Mutating a nanobody against a Sphingomonas RelE/ParE toxin

The starting design was a nanobody (VHH) modeled against a type II toxin-antitoxin system RelE/ParE family toxin from Sphingomonas. All structures and binding effects here were computed, and none was tested at the bench.

Target sequence: MAQLEDIYDYTFRRWGVKQADTYSDSLLDAIERIAARQVPWRAVAADIGVDGYFCRSGAHFIYWRVSDGTVRVVAILHQQMHQLDRVRQAFADEP

Starting nanobody: EVQLQASGGGLVQAGGSLRLSCAASGSVIRYNIMAWYRQSPGKERELVAKSLEGFIRYADSVKGRFTISNDAAKNTVDLQMNSLKPEDTAVYYCNATLLTVPRGGGPPEQVWGQGTQVTVSS

Structure prediction before any mutation:
Amino acid sequence: MAQLEDIYDYTFRRWGVKQADTYSDSLLDAIERIAARQVPWRAVAADIGVDGYFCRSGAHFIYWRVSDGTVRVVAILHQQMHQLDRVRQAFADEP
Amino acid sequence: EVQLQASGGGLVQAGGSLRLSCAASGSVIRYNIMAWYRQSPGKERELVAKSLEGFIRYADSVKGRFTISNDAAKNTVDLQMNSLKPEDTAVYYCNATLLTVPRGGGPPEQVWGQGTQVTVSS
């Protein structure tokens, strides 16, 4: 199952990230910091009904869960597209 | 144990093309940050490209000429190098940054493959 491809295809505006190379580099750096525990791990609110974490990186929110001790990014959502339904769908598509 | 094996290096004329491959398990490639680095004699190792699925970063010196991609049939992370220049001559290294959360914090684990020599003649 291609869970990260699902995140990329449905939860993030591709042309915006690919056009902004510095911006894309910042997102990859943020994911490394998440795995290093160098950013606060905020639990996704219980009313969303998912088991995961998030943080803000610039204009984006990064959502992840931990599987076997490994950070699994499930969504990266631009702040203009940060909606409960999109978050729920991203976590539901992730096993 | 994560193991990476880079291949595809060789001698090529300026303006030519070469494709490098980094073999790893499919789950390693999918869930971790995969990268290509290079090192020329007398210089520091430098990033060429890195990716986590659809999120890609290229060094400015290779933009428009190099493409990082997954080859699902071979379970490799490939680097397609076009319009090669003599300054691209280097040993190329495949790298994985493991997104495993280290106990007590700290930088994520890095895994390096053996290098593959690329030589671009004028």

Residues are numbered sequentially along each chain, without an antibody numbering scheme. The nanobody lay along the target helix that includes Asp21 to Ala36. In CDR2, Lys50 formed a salt bridge with target Glu32, while Leu52 and Phe55 covered a nonpolar patch made of target Leu4, Tyr8, Leu28 and Ile31. In CDR3, Leu99 and Val101 made backbone hydrogen bonds with target Val71 and Gly69, along a strand and its adjoining loop. Framework Lys63 paired with target Asp21. Each step applied mutations to the working design, the best nanobody up to that point, and was judged against it.

Step 1. Y31K/L99P/T100S was predicted to weaken binding greatly. No reliable complex emerged, so only the earlier contacts offered clues. Tyr31 in CDR1 had rested against target Arg72, where lysine would bring like charges together. In CDR3, Thr100 had hydrogen-bonded to target Thr70, and Leu99 had paired with the backbone of target Val71. Proline lacks an amide hydrogen and could disrupt such pairing. The mutations were discarded.

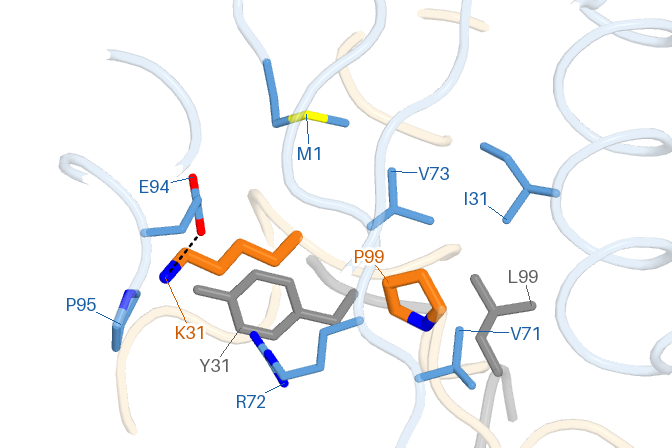
L99P and Y31K near target Ile31, Val71 and Arg72, with old side chains in gray, new ones in orange and target residues in blue. Only one of the repeated predictions is pictured each time, with dashes for its possible hydrogen bonds; the text follows the consensus of the predictions, so the two can differ.

Step 2. R30W/I56M/G106T was expected to reduce affinity sharply and was dropped. The model could not place this variant with confidence. Arg30 in CDR1 had no lasting target contact, Gly106 in CDR3 only grazed target Ala36, and Ile56 in CDR2 bonded to target Ser24 through its backbone. These contacts did not explain so large a loss.

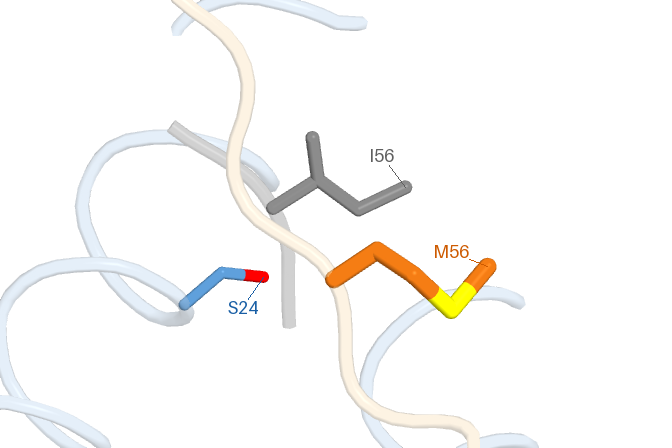
I56M beside target Ser24.

Step 3. For I33L/L99E/V101A, the prediction was much weaker binding, with no dependable pose. Leu99 had nestled against target Ile31 and Ala35, a nonpolar setting where glutamate would probably be costly to bury. Alanine would offer less surface than Val101 to target Arg37 and Trp41, and the CDR1 mutation reshaped a side chain lying on target Glu32. The starting design stayed in place.

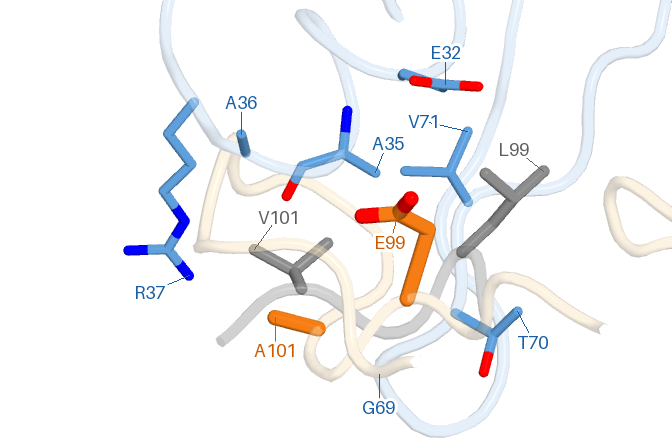
L99E and V101A, laid onto the earlier design's pose, near target Ala35, Arg37, Gly69 and Val71.

Step 4. F55V/G106L was expected to enhance affinity, and it became the working design. Phe55 had touched target Tyr8 and Leu28, whereas the smaller valine sat against Ser24, Leu27 and Leu28 on the helix. Elsewhere, Arg30 gained a salt bridge with target Glu94 and Leu52 reached target Val73, while Thr100 lost its hydrogen bond to target Thr70. Leu106, like the glycine before it, only brushed target Ala36. The gain may have come from a small reseating of the nanobody, though neither mutation was tested alone.

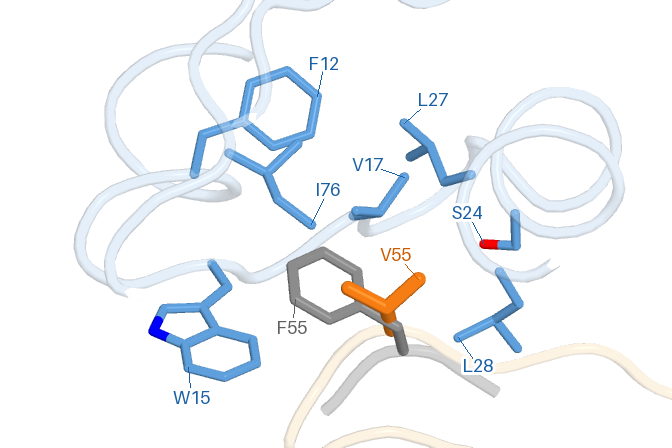
F55V with target Ser24, Leu27 and Leu28.

Step 5. Y31T/K50R/V55F was predicted to weaken binding severely and was set aside. The complex was too uncertain to show new contacts. Threonine removed the aromatic ring that had lain on target Arg72. Arginine kept the charge that position 50 presented to target Glu32, and Phe55 had been accommodated in the starting design. That made Y31T a plausible suspect, although the combination could also have been responsible.

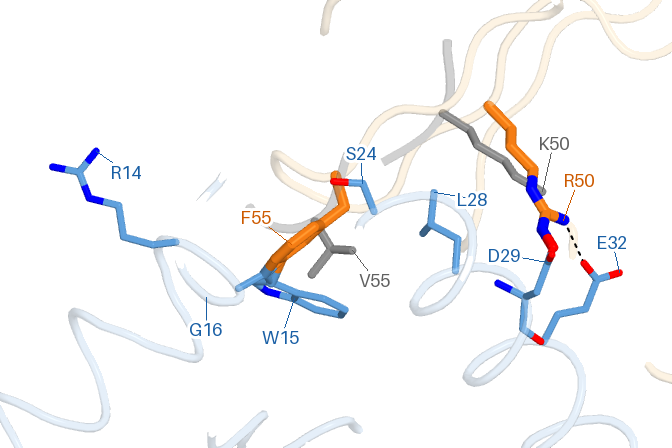
V55F and K50R near target Ser24, Leu28, Asp29 and Glu32.

Step 6. A reduction in affinity was expected from Y31N/I56R/G105S. Asn31 only skimmed target Thr70 and Arg72, suggesting that a short amide was a poor substitute for the ring. Arg56 lacked the backbone hydrogen bond to target Ser24, and Ser105 in CDR3 made no steady contact. Two salt bridges disappeared, from Arg30 to target Glu94 and from Arg57 to target Asp25. Leu52 traded target Val73 for Leu4 and Leu28, and Glu53 bonded to the backbone of target Leu4, but these gains apparently fell short. The working design was unchanged.

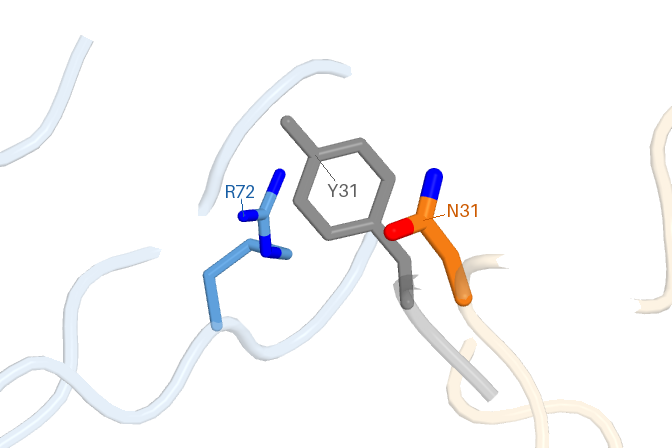
Y31N beside target Arg72.

Step 7. I56N/P108K was predicted to weaken binding substantially, and it gave no trustworthy pose. Pro108 in CDR3 had lain against target Ala36. A flexible, charged lysine may have both loosened the loop and suited that small nonpolar surface poorly. Asparagine could in principle have kept the backbone bond from position 56 to target Ser24, so its role was unclear. Neither mutation was kept.

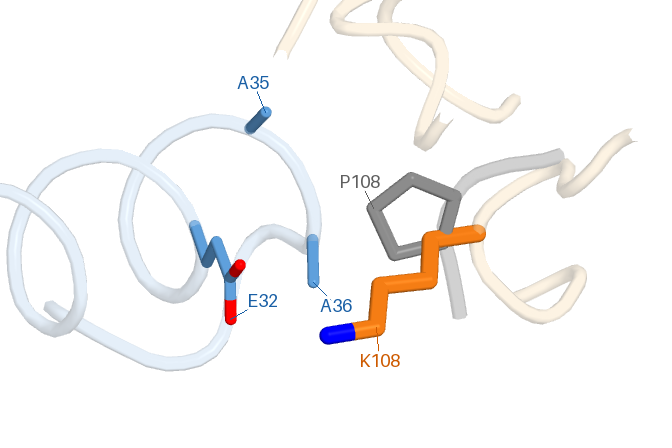
P108K near target Glu32, Ala35 and Ala36.

Step 8. V55F/I56A was expected to leave affinity about the same. Phe55 spread across target Leu4, Glu5, Tyr8, Ser24 and Leu28, while Ala56 lost the hydrogen bond to that serine. Glu53 and Arg57 gained bonds to the backbones of target Met1 and Asp21, respectively, and Leu52 shifted from target Val73 to Leu28. The Arg30 salt bridge with target Glu94 was lost. Gains and losses seemed to cancel, and the working design kept Val55 and Ile56.

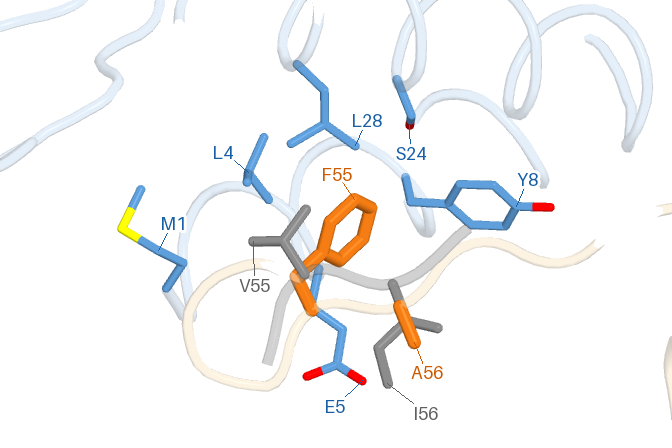
V55F and I56A, with the old binder laid onto the new pose, near target Leu4, Tyr8, Ser24 and Leu28.

Step 9. With I33N/L52K/P108F, binding was predicted to weaken markedly, and the nanobody found no well-defined position. Ile33 had covered target Leu28 and Glu32, and Leu52 had touched target Ile31 and Val73. An amide and a charged amine would probably fit poorly on these largely nonpolar surfaces. Phenylalanine also added considerable bulk where Pro108 had met target Ala36. The variant was discarded.

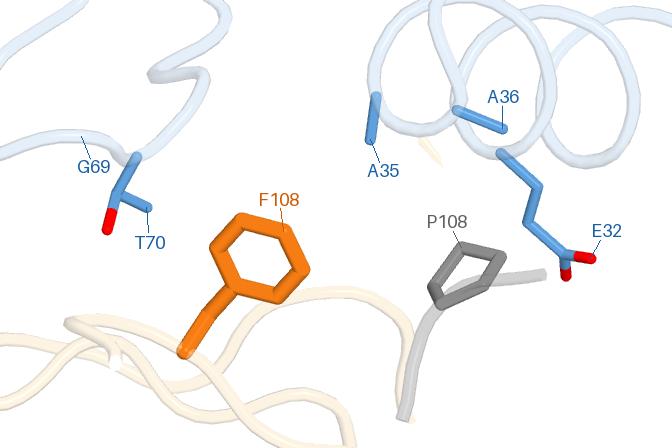
P108F, laid onto the earlier design's pose, near target Glu32, Ala35 and Ala36.

Step 10. I33R/V101Y was expected to reduce affinity greatly and was not retained. No credible pose was obtained. Arginine at position 33 might have paired with target Glu32, but it also replaced a compact hydrophobic contact with target Leu28. Tyrosine may have been too large for the space Val101 filled beside target Arg37 and Trp41, endangering the backbone bond to target Gly69.

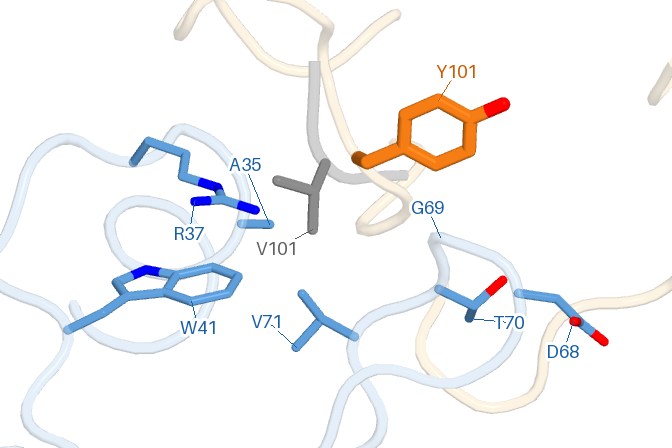
V101Y near target Arg37, Trp41 and Gly69.

Step 11. K50R/R57L/L106G was predicted to strengthen binding. Lys50 had paired only with target Glu32, whereas Arg50 bridged both Asp29 and Glu32 and still lay on Leu28. Its broad guanidinium group suited two acids about a helical turn apart. Leu57 gave up the salt bridges to target Asp25 and Asp29 but stayed against Asp25. In CDR3, the restored Gly106 formed a backbone hydrogen bond with target Ala36, Thr100 regained target Thr70, and Pro108 reached target Glu32. Since K50R had also featured in step 5, its value probably depended on the accompanying residues. All three mutations entered the working design.

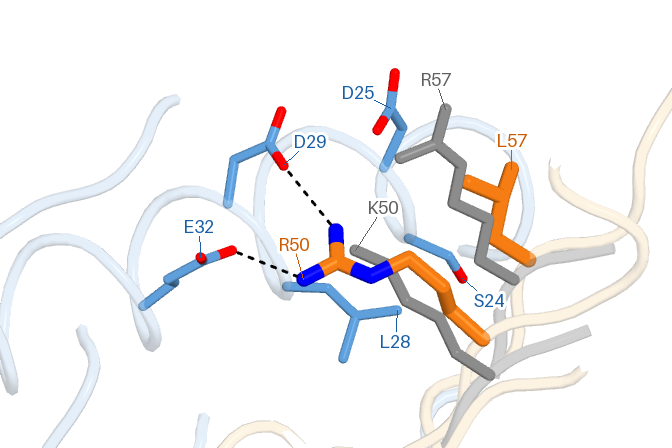
K50R and R57L with target Asp25, Leu28, Asp29 and Glu32.

Step 12. A large drop in affinity was expected for Y31D/R50L/G106W, whose placement was unresolved. Leucine could not maintain the Arg50 salt bridges with target Asp29 and Glu32. Aspartate offered target Arg72 an opposite charge but removed the ring of Tyr31, and tryptophan may have hindered the close backbone approach of Gly106 to target Ala36. None was carried forward.

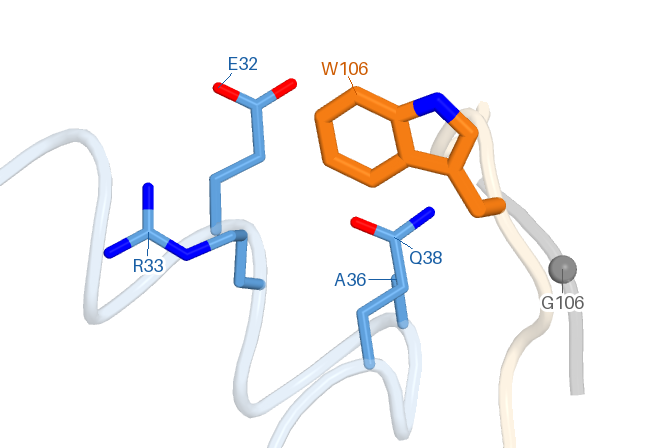
G106W, laid onto the earlier design's pose, near target Glu32, Ala36 and Gln38.

Step 13. I33L/S51F was predicted to weaken binding drastically and was dropped. Again the model settled on no reliable arrangement. Ser51 had made only marginal contact with target Leu28, so a large ring there may have disturbed CDR2 itself. Leucine preserved the hydrophobicity of Ile33 against the same target residue but changed its branching. I33L had also appeared in step 3, so it could not be assumed harmless.

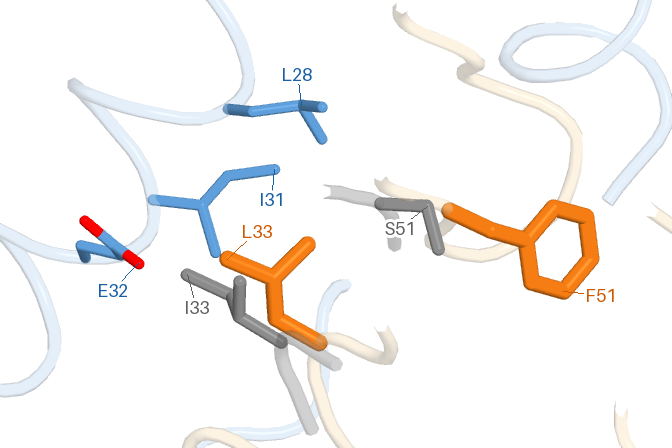
I33L and S51F near target Leu28, Ile31 and Glu32.

Step 14. Though chemically conservative, E53D/L57I was expected to reduce affinity. Asp53 touched target Leu4, where glutamate had made no steady contact, and Ile57 extended from target Asp25 to Ser24 and Leu28. However, Ile56 lost its backbone bond to target Ser24, and Pro108 left target Glu32. The added contacts may have come at the price of a less favorable overall fit. The working design kept Glu53 and Leu57.

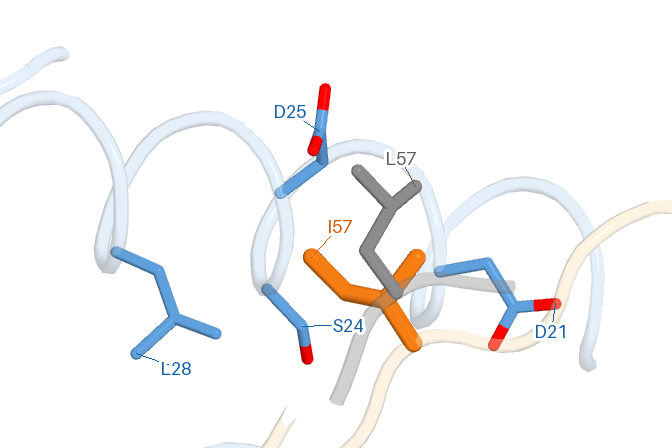
L57I with target Ser24, Asp25 and Leu28.

Step 15. Binding was predicted to weaken with G54I/G106L/P107E. Ile54 in CDR2 gained contact with target Trp15, and Glu107 in CDR3 hydrogen-bonded to target Gln38. Against that, Leu106 lost the backbone bond to target Ala36, and Thr100 lost target Thr70. The same leucine had been part of the predicted gain in step 4, so it could not simply be blamed, though here it replaced a glycine that was making a hydrogen bond. The mutations were not adopted.

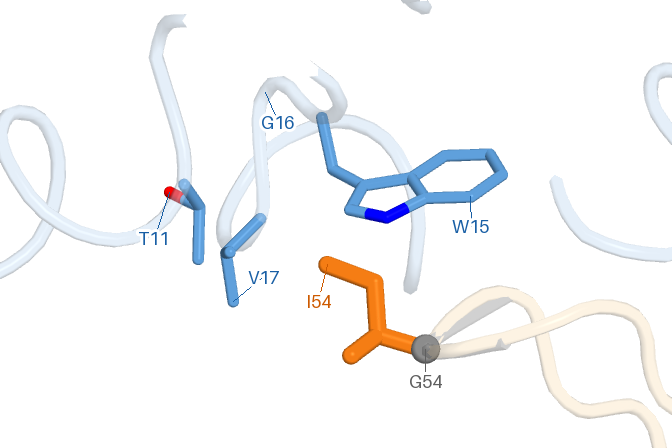
G54I near target Thr11, Trp15 and Val17.

Step 16. R50F/L57H was expected to reduce affinity steeply and was discarded. It yielded no convincing complex. Phenylalanine might still have covered target Leu28, but it could not balance the charges of target Asp29 and Glu32. Histidine, mostly neutral at physiological pH, was unlikely to make up for that from its position beside target Asp25.

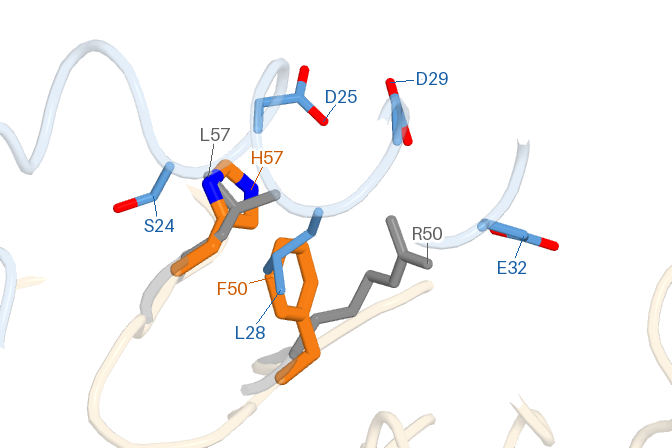
R50F and L57H, laid onto the earlier design's pose, near target Asp25, Leu28, Asp29 and Glu32.

Step 17. R50L/E53D/V101S was predicted to weaken binding heavily, leaving the pose undetermined and the working design unchanged. As in steps 12 and 16, the positive charge facing target Asp29 and Glu32 was removed, a pattern suggesting that it mattered. Serine also put a small polar group where Val101 had met target Arg37 and Trp41. Glu53 had no steady contact to lose.

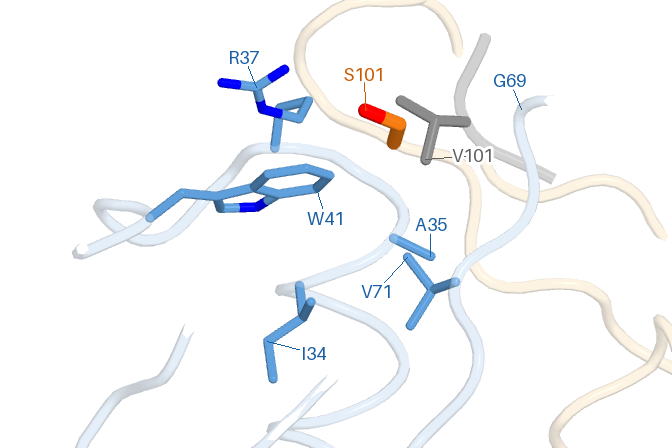
V101S, laid onto the earlier design's pose, near target Ala35, Arg37 and Trp41.

Step 18. G54S/V55F/P102N was expected to enhance affinity and was adopted. Ser54 hydrogen-bonded to target Glu5, using a hydroxyl that glycine lacked. Phe55 added target Leu4, Glu5 and Tyr8 to valine's contacts with Ser24 and Leu28. In CDR3, Pro102 had only grazed target Ala35, whereas Asn102 made a backbone hydrogen bond with it and lay against Ala36, plausibly helped by the amide hydrogen that proline lacks. Leu52 moved from target Ile31 to Met1 and Leu28, and the bonds from Ile56 to target Ser24 and from Thr100 to target Thr70 were lost. Phe55 had made the same contacts in step 8 without a net gain, so the new hydrogen bonds may have tipped the balance.

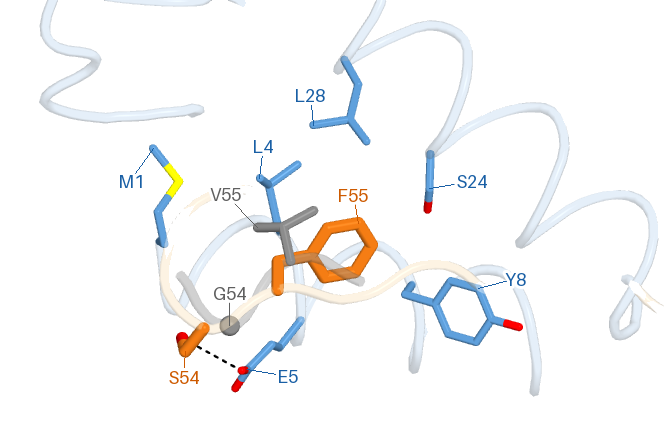
V55F and G54S, with the old binder laid onto the new pose, near target Leu4, Glu5, Tyr8 and Leu28.

The step 18 design was the best overall. It differed from the start by K50R/G54S/R57L/P102N, since positions 55 and 106 had reverted. It was predicted to bind far more strongly than the starting nanobody, although confidence in its modeled interface was only moderate.

Final nanobody: EVQLQASGGGLVQAGGSLRLSCAASGSVIRYNIMAWYRQSPGKERELVARSLESFILYADSVKGRFTISNDAAKNTVDLQMNSLKPEDTAVYYCNATLLTVNRGGGPPEQVWGQGTQVTVSS

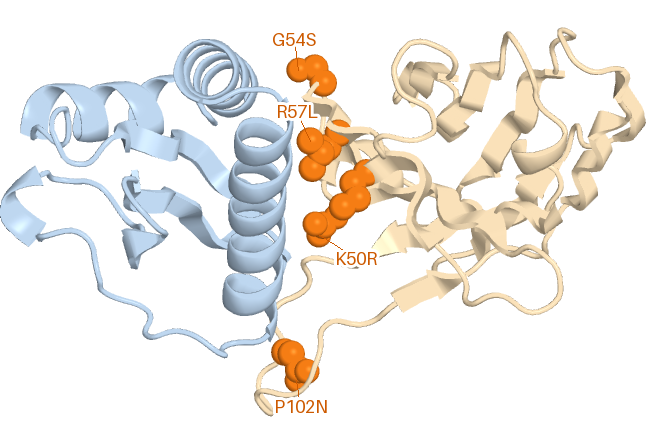
The whole final complex, with the target in pale blue, the nanobody in pale orange and side chains that differ from the start as orange spheres.

For this target, the predictions favored a positive charge at nanobody position 50, where the final arginine paired with target Asp25, Asp29 and Glu32, alongside Lys63 at target Asp21. They favored hydrophobic side chains at 33, 52 and 55 around target Leu28, with either valine or phenylalanine workable at 55. The best design also had leucine at 57, a small hydrogen-bond donor at 54 facing target Glu5, and tyrosine at 31 against target Arg72. In CDR3, the preference was for the aliphatic Leu99 and Val101, their backbones paired with target Val71 and Gly69, together with Asn102 bonded to target Ala35 and a compact Pro108 on target Ala36. The predictions argued against removing the charge at 50, losing the ring at 31, placing polar or charged groups at 33, 52 or 99, putting proline at 99, or resizing Val101. Because mutations always came in groups, each of these preferences remains an inference.